Biochemist: A greasy isoleucine sits amid lysines and glutamines on a helix of our target, a LuxR family transcriptional regulator from Salmonella enterica.

The target reads: MTDLPQTNQTSRSREIRQGSLIVTVRDTDMLTPLELEMVCYLLQGFSLSQIACLRHRSIKTVSIQKQQACRKLGCASTATLLLALLDNGIVTLRRAGDGNRA

The starting minibinder reads: GVHLNVEFESESLVSLYVLDESGESYSFPVYLDENTTEEEMFRMMFKPIRRLFREKNLNPYDVEIDAGSEEEREEVKREHKRYLL

This is the structural model for those sequences.
């Protein structure tokens, strides 16, 4: 379920697969490492209660962390999170296995 | 009550999250270097929290604390008592 991208030695980036779509999440100065991890869970479709369970935190804690991440990204809600991430350059999308890659 | 979450993210970063009773949330990053003692770290952490409680007239006796482990939570509870109360 939490199939995060493999780490590399340079700036951190993560890949999330959703069917044939590859979502690349890049490190950013806009968010703390914890907030970026939160964003990755949200992009994978985890609910706040699932995230709270996985991280051993209260739902209230996870909600606050999400609120603060969204505020930093300039998005109003989780519903527009992907759009904000695309706009900020934190996320890019590509289709898996198509001919442009060696 | 007021909700305080403390995240010891790394050797150089502690992140604080506060939710007040009105539903307003706040975050305060605390950056550390290799020379920062544990006592200095807690002082740096509770400085913005104490200011927030004063400015918003929040009740320091009505605070829920969440952290990554029971040990961290208990330590933050002790320091909360020391610095905020």
């Amino acid at each position: 379920m939490t199939d995060l991208p493999q780490t590399n030695q340079t700036s951190r980036s993560r890949e999330i697969r959703q069917g044939s779509l590859i979502v690349t999440v890049r490190d950013t100065d806009m968010l703390t490492p914890l907030e970026l991890e939160m964003v990755c869970y949200l992009l994978q479709g985890f609910s706040l209660s699932q995230i709270a369970c996985l991280r051993h935190r209260s739902i209230k804690t996870v909600s606050i962390q999400k609120q603060q991440a969204c505020r930093k990204l300039g998005c109003a809600s989780t519903a527009t999170l992907l759009l904000a991430l695309l706009d900020n350059g934190i996320v890019t999308l590509r289709r898996a296995g198509d001919g442009n890659r060696a | 009550g007021v909700h305080l979450n403390v995240e010891f993210e790394s050797e150089s970063l502690v992140s604080l999250y506060v939710l007040d009773e009105s539903g307003e949330s706040y975050s305060f990053p605390v950056y550390l270097d290799e020379n920062t003692t544990e006592e200095e770290m807690f002082r740096m952490m509770f400085k913005p929290i104490r200011r927030l409680f004063r400015e918003k007239n929040l009740n320091p006796y009505d605070v829920e604390i969440d952290a990554g482990s029971e040990e961290e939570r208990e330590e933050v509870k002790r320091e909360h008592k020391r610095y905020l109360l």

How do they meet?

Structural biologist: The binder lays four strands across that residue, Ile64, reaching the target's Thr32 and Leu34 on one side and Gln68 on the other. All structures here are predictions, and every verdict on binding is calculated from them, not measured. Edits are always in the binder, and the contact partners we name are the target's.

Biochemist: Take aspartate in place of His3, phenylalanine in place of Ser27 and glutamate in place of Gly68. His3 touches Lys60 and Ile64 and hydrogen-bonds to Thr61, Ser27 bonds to Gln68, and Gly68 grazes Arg57. Might this candidate bind more poorly?

Structural biologist: Yes, far poorer binding is expected. Asp3 pairs with Lys60 but leaves Thr61 and Ile64, while Phe27 meets Thr32, Gln68 and Lys72 without serine's hydrogen bond. The gains apparently cannot cover the losses.

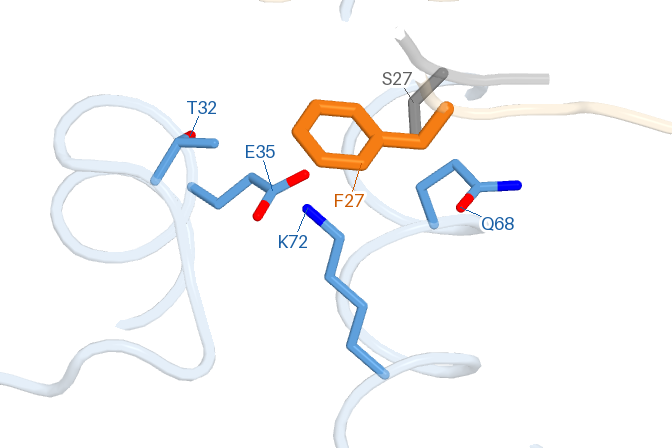
Phenylalanine in place of Ser27, with the old side chain gray, the new one orange, and target Thr32, Glu35, Gln68 and Lys72 blue. Here and below, any dashes link polar atoms that lie close in one sampled model; the description keeps to bonds found in a majority of the models.

Biochemist: Try asparagine in place of Glu9, and glutamine in place of both Ser25 and Ser27. Glu9 hydrogen-bonds to Thr32 and the Leu34 backbone; both serines bond to Gln68. Is binding better, or not?

Structural biologist: Not. It's predicted to be far worse, with no reliable placement of the binder. Asparagine may fall short, and the glutamines may crowd Gln68.

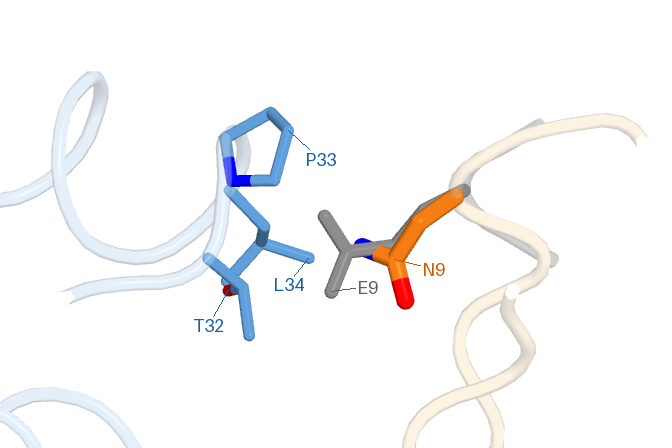
Asparagine in place of Glu9, overlaid on the earlier pose, near target Thr32, Pro33 and Leu34.

Biochemist: Glu7 forms a salt bridge with Arg57 and bonds to Gln65; Glu64 pairs with Lys60. With lysine in place of Glu7 and aspartate in place of Glu64, do we lose affinity?

Structural biologist: Yes, predicted affinity falls steeply, and the docking becomes uncertain. Lysine facing Arg57 plausibly turns attraction into repulsion.

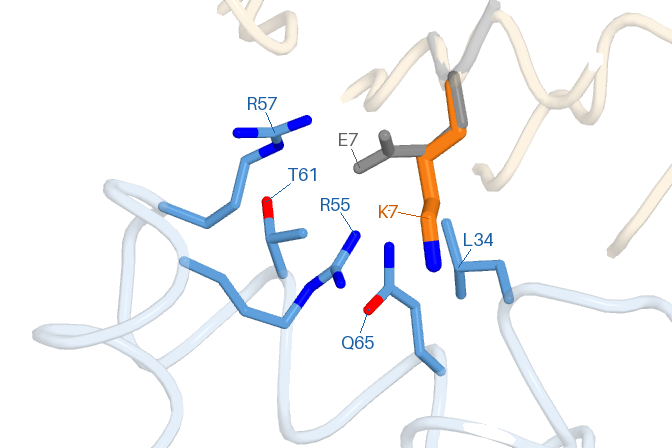
Lysine in place of Glu7, overlaid on the earlier pose, near target Leu34, Arg57 and Gln65.

Biochemist: Glu24 skims Arg71, and Asp66 hydrogen-bonds to Ser58 and Thr61. Sort serine in place of Glu24, with histidine in place of Asp66: stronger, weaker or no change?

Structural biologist: A much weaker binder, computationally, with no settled position. Histidine's ring probably cannot reproduce the small carboxylate's bonds.

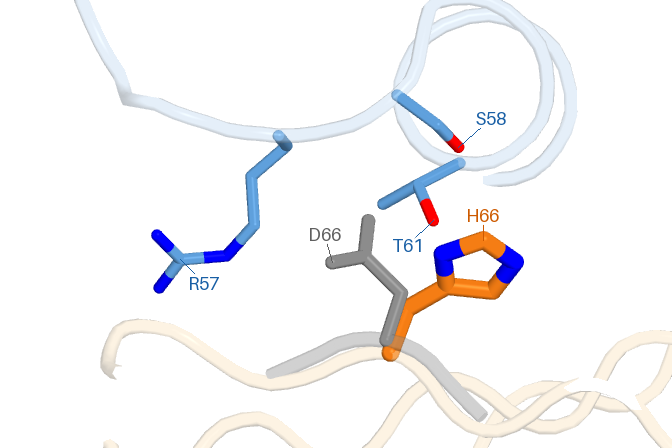
Histidine in place of Asp66, overlaid on the earlier pose, near target Arg57, Ser58 and Thr61.

Biochemist: Consider phenylalanine in place of His3 and glutamine in place of Leu19. Both old residues touch Lys60 and Ile64, and His3 bonds to Thr61. Is this a gain of affinity?

Structural biologist: Yes, predicted affinity improves, making this the best design so far. Phe3 covers Lys60, Thr61 and Ile64, while Gln19 stays against Ile64. The binder gains backbone hydrogen bonds to Gln68 and Arg71, though Glu64 loses its salt bridge. The nonpolar ring probably suits Ile64 and lysine's hydrocarbon stem, but neither edit is tested alone.

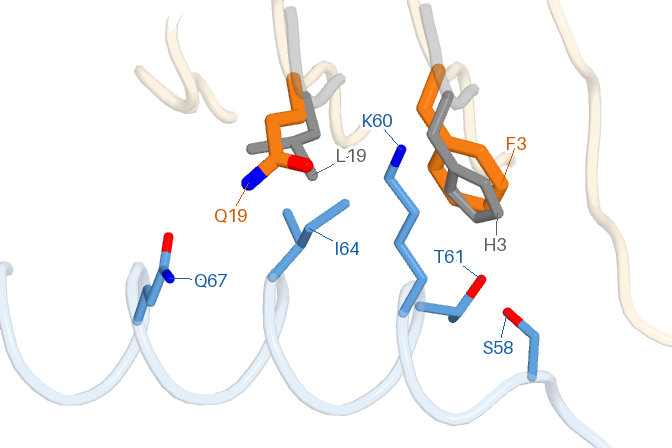
Phenylalanine in place of His3 and glutamine in place of Leu19, near target Lys60, Thr61 and Ile64.

Biochemist: Suppose that design acquires histidine in place of Tyr17, glutamine in place of Glu24 and alanine in place of Gly68. Tyr17 bonds to Glu35 and lies against Ile64, Gln65 and Gln68; Glu24 now pairs with Arg71; Gly68 grazes Arg57. Which way would binding move?

Structural biologist: Far downward, most likely; the predicted complex is unreliable. Histidine may be too short for Glu35, and glutamine cannot form a salt bridge.

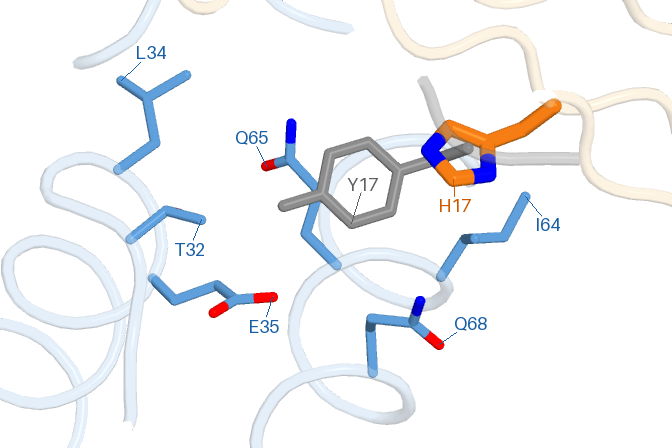
Histidine in place of Tyr17, near target Glu35, Ile64, Gln65 and Gln68.

Biochemist: What about aspartate in place of Glu9, which holds Thr32 and Leu34, and arginine in place of Ala67, which brushes Arg57? Might binding be poorer?

Structural biologist: Yes, much poorer binding is expected, with no dependable pose. Aspartate keeps the charge but shortens the reach, and the new arginine may repel the target's.

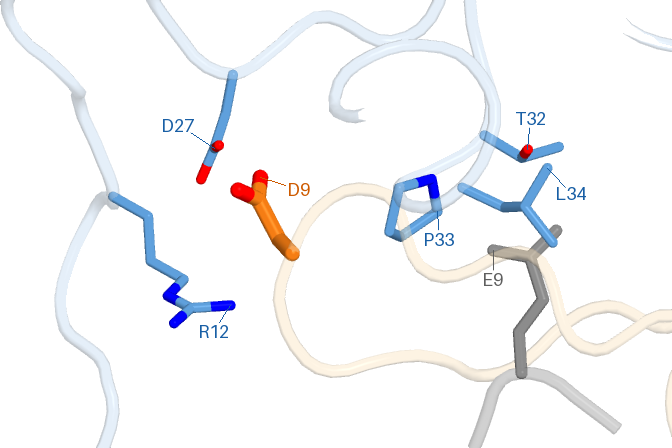
Aspartate in place of Glu9, overlaid on the earlier pose, near target Thr32, Pro33 and Leu34.

Biochemist: Take methionine in place of Gln19, threonine in place of Ser25 and glycine in place of Asn57. Gln19 touches Ile64, Ser25 bonds to Gln67, Gln68 and Arg71, and Asn57 has no lasting partner. Better, or not?

Structural biologist: Not better; predicted binding is about unchanged, so we keep the previous design. Met19 adds contact with Lys60 and Thr25 with Ile64, but the side-chain bond to Gln67 and Ser27's backbone bond to Gln68 go. These may cancel out.

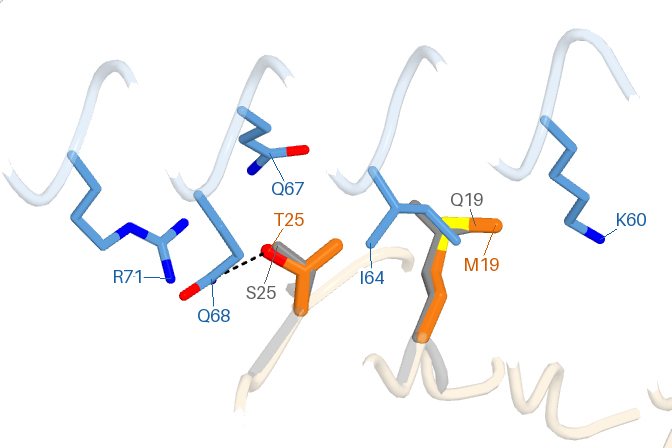
Threonine in place of Ser25 and methionine in place of Gln19, near target Lys60, Ile64, Gln67 and Gln68.

Biochemist: Glu7 holds Arg57 and Gln65, Glu9 holds Thr32 and Leu34, and Asp66 holds Thr61. With glutamine in place of Glu7 and Asp66, and phenylalanine in place of Glu9, do we lose affinity?

Structural biologist: Yes, computed affinity plunges, and no convincing arrangement emerges. Removing these acids probably costs both hydrogen bonds and attraction to a basic surface.

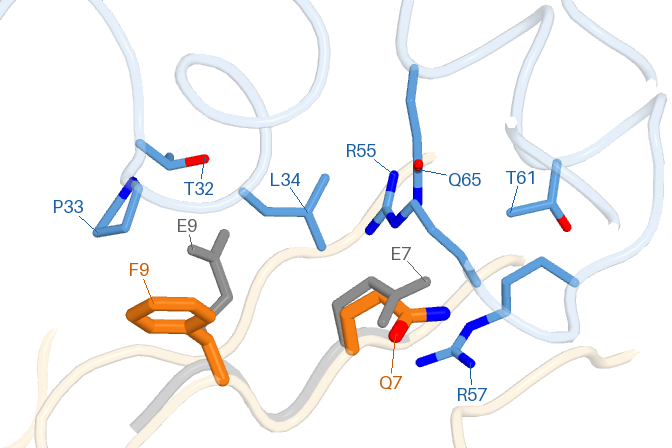
Phenylalanine in place of Glu9 and glutamine in place of Glu7, overlaid on the earlier pose, near target Thr32, Leu34 and Arg57.

Biochemist: Phe3 covers Lys60, Thr61 and Ile64, and Leu13 touches Thr32. Where would you sort alanine in place of Phe3, with arginine in place of Leu13?

Structural biologist: With the far weaker predicted binders; its placement is doubtful. Alanine would uncover the patch beneath the ring, though arginine may share the blame.

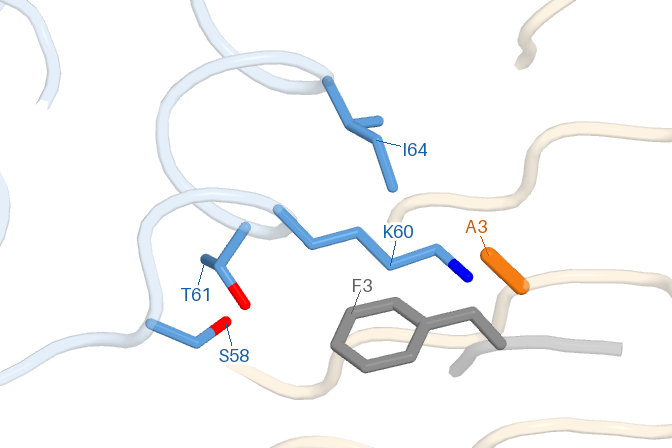
Alanine in place of Phe3, near target Lys60, Thr61 and Ile64.

Biochemist: Try threonine in place of Ser25, arginine in place of Glu38 and leucine in place of Ile49. Ser25 bonds to Gln67, Gln68 and Arg71; the others, in the binder's helix, make no persistent contact. A gain of affinity?

Structural biologist: Yes, modelled affinity improves, and this becomes the best design so far. Thr25 keeps the bonds to Gln68 and Arg71 and leans on Ile64, plausibly through its extra methyl. Yet threonine brought no net gain with different companions, so the helix edits may matter in ways the contacts don't explain.

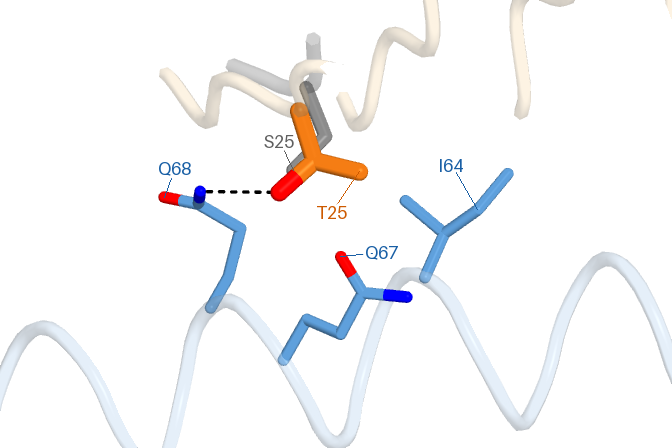
Threonine in place of Ser25, near target Ile64, Gln67 and Gln68.

Biochemist: Suppose it acquires aspartate in place of Glu7, glutamine in place of Glu9 and tyrosine in place of Glu64. These glutamates respectively pair with Arg57, bond to Thr32 and Leu34, and skim Lys60. Which way does binding go?

Structural biologist: Sharply downward, the prediction says. Asp7 keeps its partners and adds Arg55, while Tyr64 finds none. Gln9 retains Thr32 but loses the Leu34 backbone bond, a plausible cause.

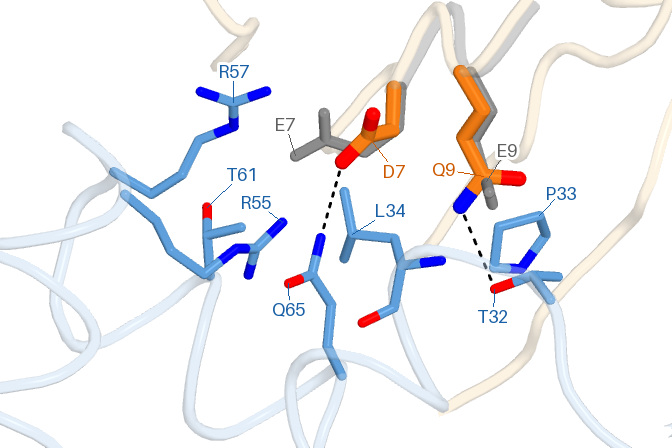
Aspartate in place of Glu7 and glutamine in place of Glu9, near target Thr32, Leu34, Arg55 and Arg57.

Biochemist: Might leucine in place of Glu9, with tyrosine in place of Asp66, bind more poorly? The old acids bond to Thr32 and Leu34, and to Thr61.

Structural biologist: Yes, far poorer binding is expected, without a trustworthy pose. Leucine's side chain cannot hydrogen-bond, and tyrosine may be too bulky beside Thr61.

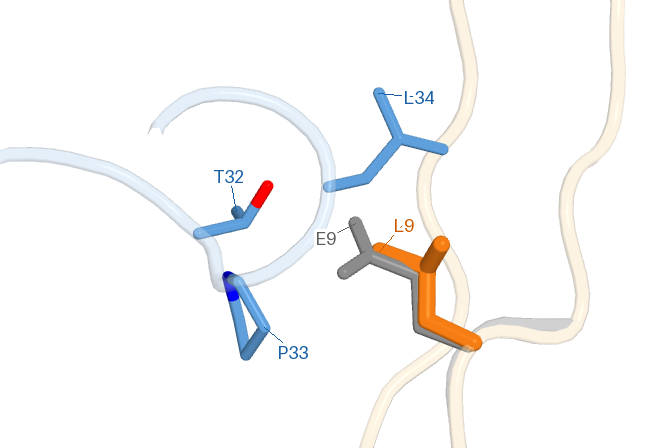
Leucine in place of Glu9, overlaid on the earlier pose, near target Thr32, Pro33 and Leu34.

Biochemist: Consider arginine in place of Glu9, the partner of Thr32 and Leu34, and tyrosine in place of Val18, which grazes Ile64. Better, or not?

Structural biologist: Not. It's computed to be much worse. Arg9 pairs with Glu37 but loses the original hydrogen bonds and approaches the like-charged Arg55, probably a poor trade. Tyr18 remains marginal.

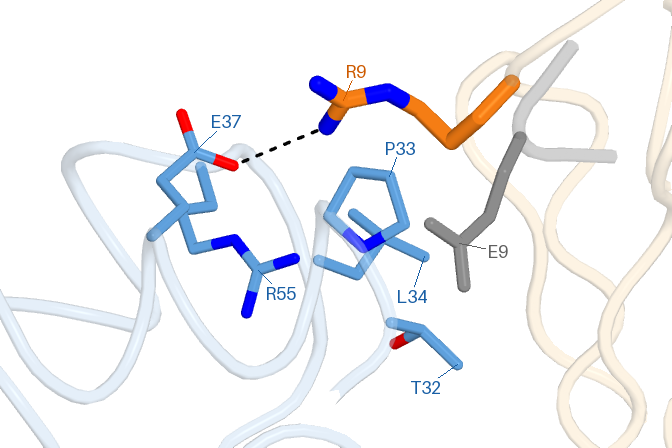
Arginine in place of Glu9, near target Thr32, Leu34, Glu37 and Arg55.

Biochemist: Tyr17 bonds to Glu35, Glu24 pairs with Arg71, and Tyr26 brushes Gln68. With phenylalanine in place of Tyr17, tyrosine in place of Glu24 and valine in place of Tyr26, do we lose affinity?

Structural biologist: Yes, predicted affinity drops greatly. Phe17 still lies against Gln65 and Gln68 but lacks the hydroxyl for Glu35. The Arg71 salt bridge and backbone bonds to Gln68 also vanish, so the damage is probably shared.

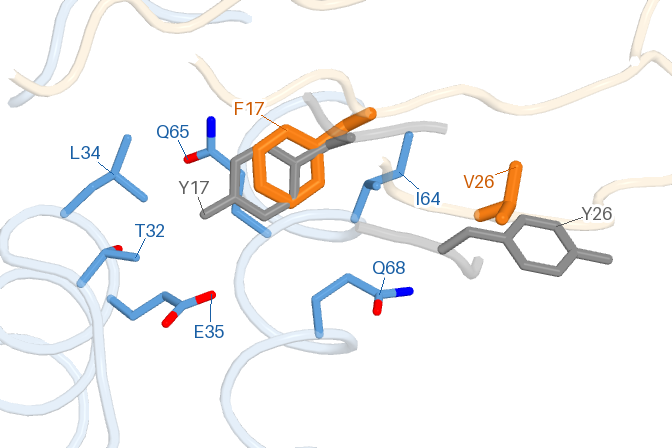
Phenylalanine in place of Tyr17 and valine in place of Tyr26, near target Glu35, Gln65 and Gln68.

Biochemist: Sort asparagine in place of Glu7, which holds Arg57 and Gln65, with tyrosine in place of Glu9, which holds Thr32 and Leu34.

Structural biologist: A far weaker binder, by prediction. Asn7 keeps a hydrogen bond to Arg57, without the charge pairing or Gln65. Tyr9 touches Pro33 and Leu34 and bonds to Glu37, which apparently cannot replace glutamate's bonds.

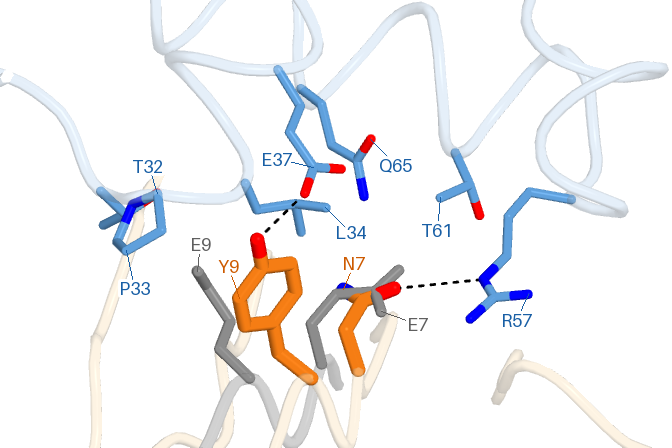
Tyrosine in place of Glu9 and asparagine in place of Glu7, near target Pro33, Leu34, Glu37 and Arg57.

Biochemist: Take aspartate in place of Asn5, arginine in place of Gln19 and glutamate in place of Tyr26. Asn5 touches Thr61 and bonds to Gln65, Gln19 meets Ile64, and Tyr26 brushes Gln68. A gain of affinity?

Structural biologist: No, it reduces predicted affinity. Asp5 adds a salt bridge with Arg57, and Glu26 takes over Arg71 from Glu24. But Arg19 sits near Lys60, and that repulsion may outweigh the gains.

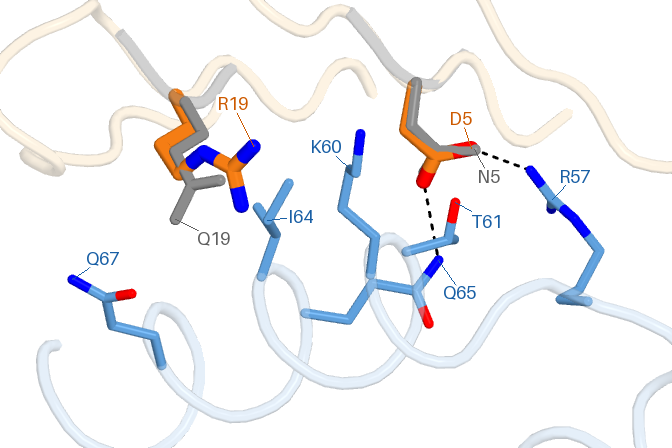
Aspartate in place of Asn5 and arginine in place of Gln19, near target Arg57, Lys60, Ile64 and Gln65.

Biochemist: Which design comes out on top?

Structural biologist: The one carrying Phe3, Gln19, Thr25, Arg38 and Leu49. It has a confidently modelled interface and is predicted to bind far better than the start.

Its sequence is: GVFLNVEFESESLVSLYVQDESGETYSFPVYLDENTTREEMFRMMFKPLRRLFREKNLNPYDVEIDAGSEEEREEVKREHKRYLL

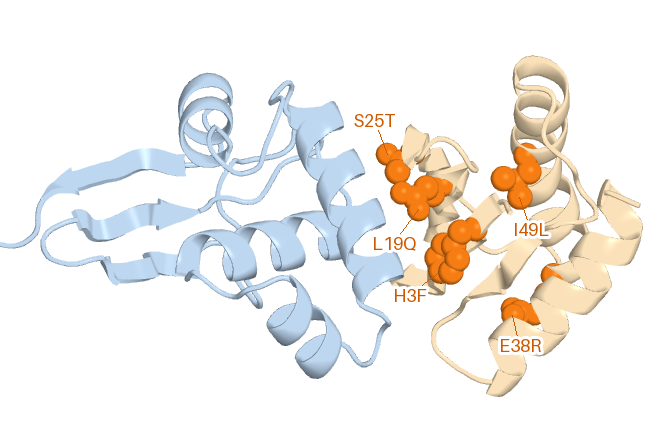
The final complex, with the target pale blue, the binder pale orange and side chains that differ from the start as orange spheres.

Biochemist: So what does this target want?

Structural biologist: The edits came in groups, so individual roles are inferences. Around the target's Ile64, the predictions favor a nonpolar ring at binder position 3, an uncharged residue at 19, and small hydroxyl side chains at 25 and 27, bonding to Gln68. They favor tyrosine at 17 for Glu35, with Asn5 meeting Gln65 and Leu13 meeting Thr32.

They also favor binder acids: Glu7 for Arg57, Glu24 for Arg71, Asp66 for Thr61, and especially Glu9 for Thr32 and the Leu34 backbone, since every candidate replacing it fares far worse. They argue against positive charge near the target's Arg55, Arg57 or Lys60, and against trading well-placed hydrogen bonds for bulk or a new salt bridge.